Biochemist: The target is a YciI family protein from Devosia sp.

Target sequence: MKFMLMLYADEKAGAAISPEDMAGFMGQLMAYQETLQKAGAFVSTAGLLPTTTAKTISNADGNLQVHDGPYADTREQFGGYFMIEAPDINEAIRLAALCPAASWGKIEIRTFA

Starting minibinder: SDEELERIAKAFVDELVKHGVNDPEEVAEMAGAFVADYLLMSGISDFDPEDLYEIAYRVFEAQ

Structural biologist: All the structures and binding outcomes here are computational estimates, and none has been measured.

Biochemist: What happens with methionine in place of the binder's Leu16 and phenylalanine in place of Tyr38?

Structural biologist: Predicted binding is reduced. The binder sits differently, and Met16 loses the target's Met26. Phe38 lacks the hydroxyl that presumably made tyrosine's hydrogen bond to the target's Ile17 backbone, and shifts from Pro19 toward Met26. The starting design remains the template.

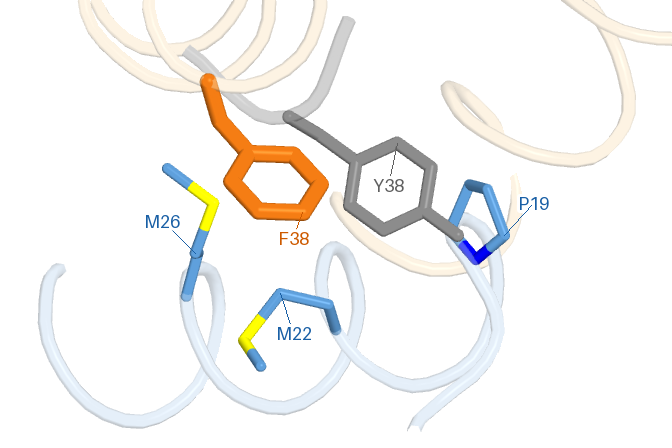
Phenylalanine in place of Tyr38 near target Pro19, Met22 and Met26, with the old binder laid onto the new pose (old side chain gray, new orange, target blue). Throughout, dashed lines are the polar contacts of just the one model drawn; the text goes by what most predictions agree on, which may be fewer bonds.

Biochemist: And asparagine in place of His19, with aspartate in place of Ser42?

Structural biologist: Predicted binding is essentially unchanged, so the template stays. Asn19 still meets the target's Met30 but loses the hydrogen bond to its Gly27 backbone, which may therefore be dispensable. Asp42, like serine, only grazes the target's Ala15.

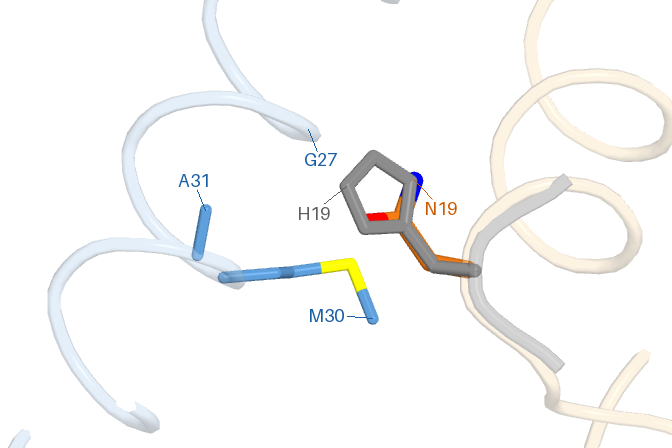
Asparagine in place of His19, with target Gly27, Met30 and Ala31.

Biochemist: What about leucine in place of Ile8 and isoleucine in place of Phe34?

Structural biologist: The modelled interface deteriorates. They keep their respective target partners, Pro19 and Met26, but the binder's Ala11 loses the target's Glu20. Altered side-chain shapes may loosen the fit, though the contacts explain little.

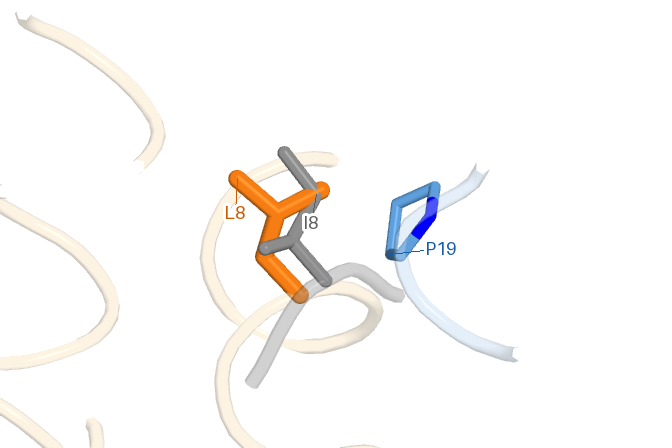
Leucine in place of Ile8, beside target Pro19.

Biochemist: Suppose we put tyrosine in place of both His19 and Phe34?

Structural biologist: The predicted effect is about neutral. Tyr19 preserves the hydrogen bond to the target's Gly27 and also reaches Ala31, Tyr34 stays against Met26, and the binder's Arg7 meets the target's Pro19. These extra contacts bring no clear gain, and the template stands.

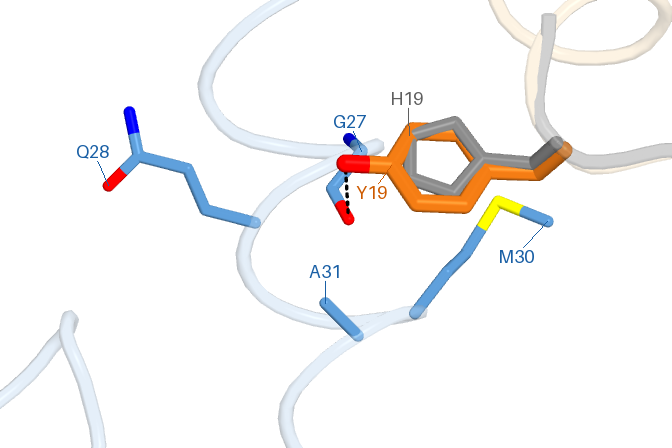
Tyrosine in place of His19, with target Gly27, Gln28, Met30 and Ala31.

Biochemist: How about tyrosine in place of Glu15 and isoleucine in place of Ser42?

Structural biologist: This mutant is far inferior by the score and has no reliable placement on the target. Glu15 lay along the target helix at Ala23, Met26 and Gly27, where a ring might fit poorly, but Ile42 could also contribute.

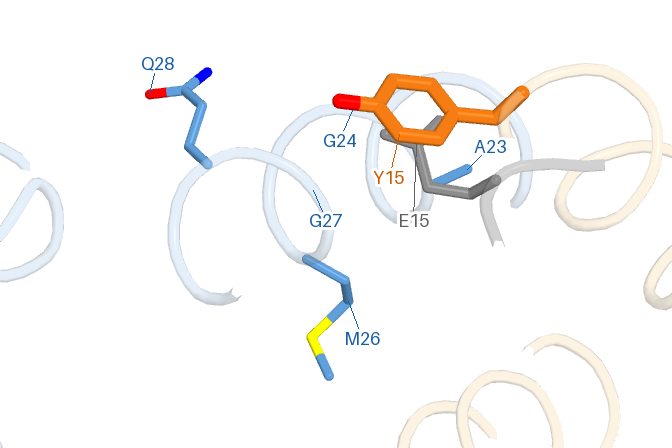
Tyrosine in place of Glu15, with target Ala23, Gly24, Met26, Gly27 and Gln28.

Biochemist: Lysine in place of Tyr38, and proline in place of Leu40?

Structural biologist: Predicted binding is sharply reduced, and the binding geometry becomes uncertain. The changes remove a ring lying against the target's Pro19 and Met22 and a leucine covering its Leu49 and Pro50. Proline may also distort the binder's second helix.

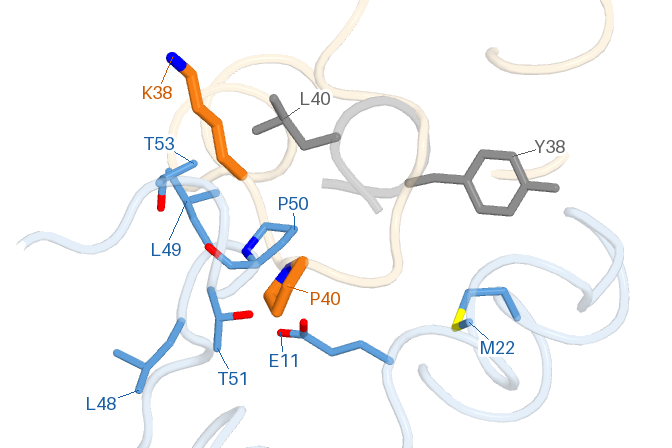
Lysine in place of Tyr38 and proline in place of Leu40, laid onto the template's pose, with target residues including Met22, Leu49 and Pro50.

Biochemist: What does serine do in place of both Ile8 and Tyr38?

Structural biologist: It leaves predicted binding about the same, and the template is retained. Ser8 still touches the target's Pro19, while Ser38 makes no consistent contact. Tyrosine's ring and hydrogen bond seem unnecessary in this combination, for reasons the contacts don't reveal.

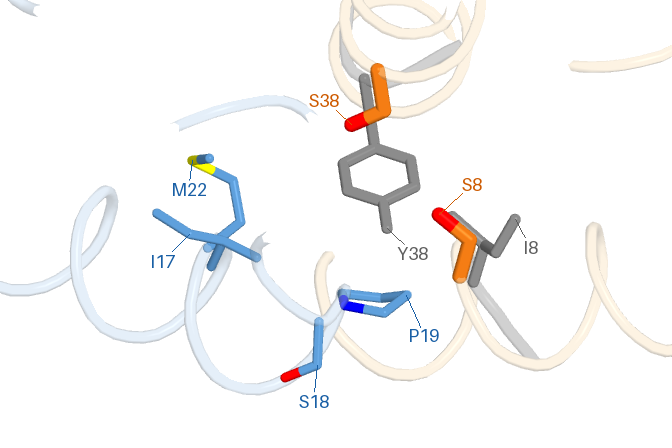
Serine in place of Tyr38 and Ile8, with target Ile17, Ser18, Pro19 and Met22.

Biochemist: And tryptophan in place of Phe12, with methionine in place of His19?

Structural biologist: The pair is predicted to impair binding severely, and no dependable arrangement emerges. Phe12 nestled against the target's Met22, Ala23 and Met26, so tryptophan may be too large there. Met19's share can't be separated out.

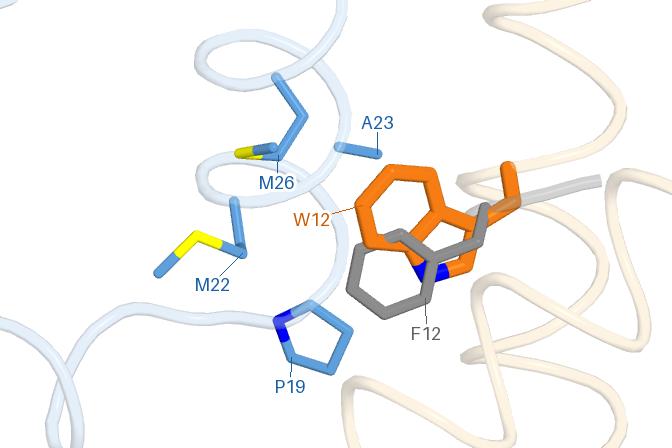
Tryptophan in place of Phe12, with target Pro19, Met22, Ala23 and Met26.

Biochemist: What about proline in place of Ala11 and threonine in place of Asp37?

Structural biologist: The modelled interface improves, making this the template. Pro11 keeps alanine's target partners, Pro19 and Glu20, while Thr37 trades Leu49 for Pro50. Phe12 gains the target's Pro19, and Met41 exchanges the target's Ala15 for Glu11 and Pro50, although Tyr38 loses its hydrogen bond. Removing a charge beside a nonpolar loop may help, but either change could be responsible.

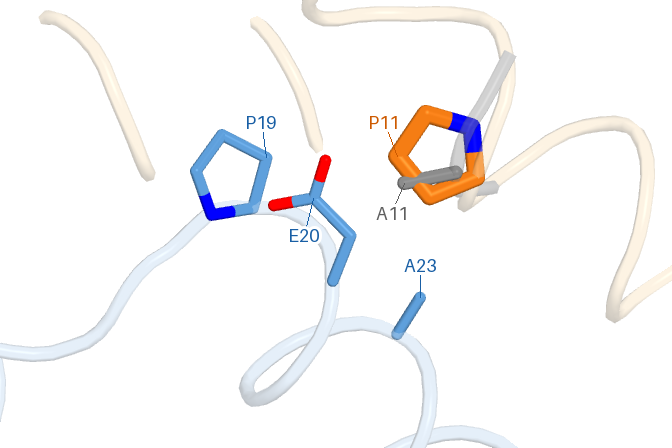
Proline in place of Ala11, with target Pro19, Glu20 and Ala23.

Biochemist: From there, leucine in place of Phe34 and arginine in place of Tyr38?

Structural biologist: The predicted effect is negative. Leu34 holds the target's Met26, and Arg38 restores the hydrogen bond to Ile17 while leaving Met22. The binder's Phe12 loses Met26, so that bond perhaps fails to offset poorer nonpolar packing.

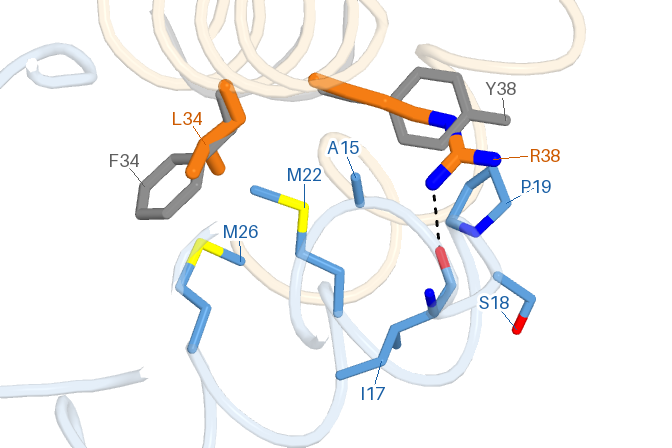
Arginine in place of Tyr38 and leucine in place of Phe34, with target residues including Ile17, Pro19, Met22 and Met26.

Biochemist: Aspartate in place of Glu15, with histidine in place of Leu40?

Structural biologist: The modelled interface deteriorates greatly. The shorter Asp15 hydrogen-bonds to the target's Gly27 backbone but loses Met26, as do the binder's Phe12 and Leu16. His40 keeps leucine's partners, though Thr37 loses the target's Pro50. Uncovering Met26 is a plausible cost.

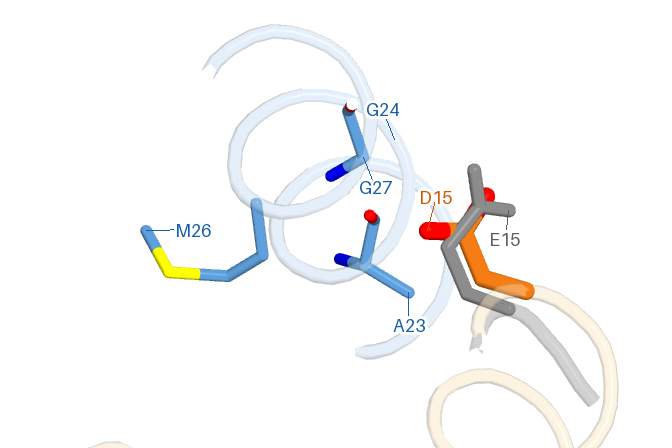
Aspartate in place of Glu15, with target Ala23, Gly24, Met26 and Gly27.

Biochemist: And aspartate in place of Glu15 with glycine in place of Leu40?

Structural biologist: Predicted binding is again much reduced. The same contacts with the target's Met26 vanish, and Gly40 merely brushes Pro50. The repeated pattern casts suspicion on Asp15, but both mutants also lack Leu40.

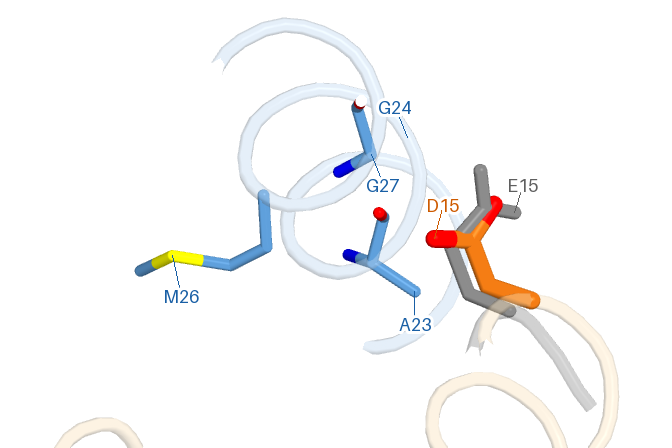
Aspartate in place of Glu15 in the glycine-containing mutant, with target Ala23, Gly24, Met26 and Gly27.

Biochemist: What of valine in place of Tyr38 and glutamine in place of Leu40?

Structural biologist: That is far inferior by the score. Val38 scarcely reaches the target's Pro19, and polar Gln40 loses Leu49. Phe34 picks up the target's Pro19 and Met22 as Phe12 loses them, suggesting a less favorable seating of the helices.

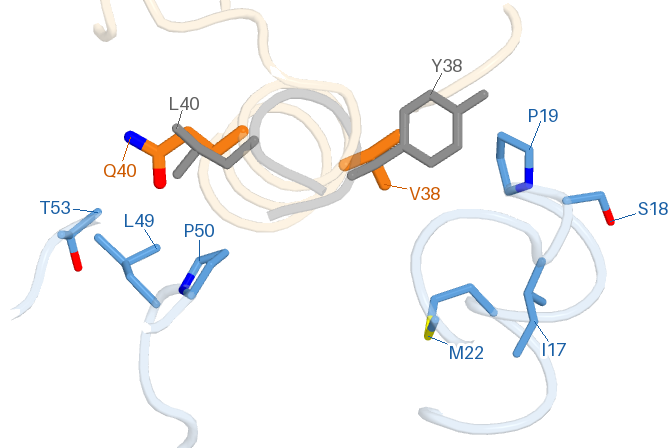
Glutamine in place of Leu40 and valine in place of Tyr38, with target residues including Pro19, Met22, Leu49 and Pro50.

Biochemist: Methionine in place of Phe34, and histidine in place of Tyr38?

Structural biologist: Predicted binding is improved, and both changes join the template. Met34 spans the target's Met22 and Met26, where phenylalanine met only Met26. His38 keeps Pro19 and gives up Met22. A flexible chain beside a smaller ring may suit this methionine-rich surface.

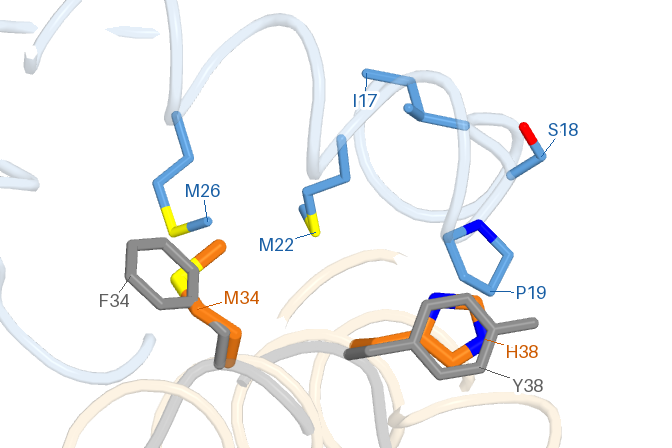
Histidine in place of Tyr38 and methionine in place of Phe34, with target residues including Pro19, Met22 and Met26.

Biochemist: How about serine in place of Thr37 and lysine in place of Leu40?

Structural biologist: The predicted effect is strongly negative. Ser37, lacking threonine's methyl, only skims the target's Leu49 and Pro50, and Met34 loses the target's Met22. Lys40 retains Pro50 and Thr53, but its charge may be unwelcome beside that nonpolar loop.

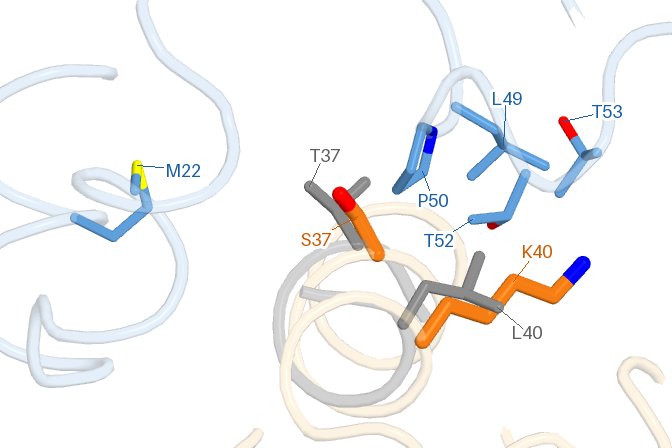
Lysine in place of Leu40 and serine in place of Thr37, with target Met22, Leu49, Pro50, Thr52 and Thr53.

Biochemist: And leucine in place of Met41, with lysine in place of Ser42?

Structural biologist: Together they are predicted to improve binding, and are carried forward. Leu41 keeps the target's Gly14 and Pro50 and adds Glu11. Lys42 hydrogen-bonds to the target's Ala15 backbone, which serine hardly reached. Closer packing, the new bond or both could explain the gain.

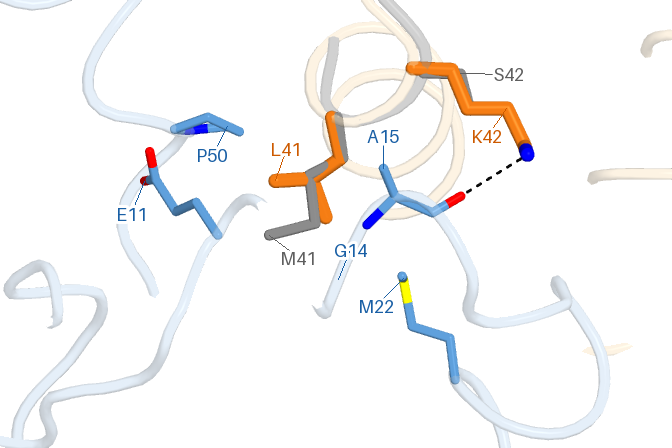
Leucine in place of Met41 and lysine in place of Ser42, with target Glu11, Gly14, Ala15, Met22 and Pro50.

Biochemist: Which design is best overall?

Structural biologist: That last mutant, with Pro11, Met34, Thr37, His38, Leu41 and Lys42. It is far superior to the start by the score, and its interface is confidently predicted.

Final sequence: SDEELERIAKPFVDELVKHGVNDPEEVAEMAGAMVATHLLLKGISDFDPEDLYEIAYRVFEAQ

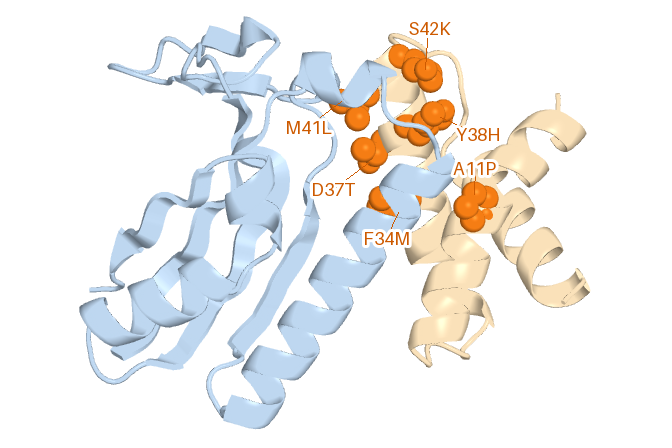
The final complex, with the target pale blue, the binder pale orange and side chains that differ from the start as orange spheres.

Biochemist: So what does this target want from a binder?

Structural biologist: The predictions favor largely nonpolar coverage of two patches. The target helix bearing Pro19, Met22, Met26 and Met30 takes the binder's compact Pro11, aromatic Phe12, long Glu15, aliphatic Leu16 and flexible Met34, with His38 alongside. The target's Leu49 and Pro50 loop takes uncharged Thr37 and leucines at 40 and 41, while nearby Lys42 reaches a backbone carbonyl.

Binder positions 8 and 19 tolerate some variation, and hydrogen bonds to the target's Ile17 and Gly27 appear optional. The predictions argue against enlarging Phe12, putting aspartate or tyrosine in place of Glu15, or replacing Leu40 with glycine, proline or a polar residue. Every change came paired with another, so these single-position preferences remain inferences.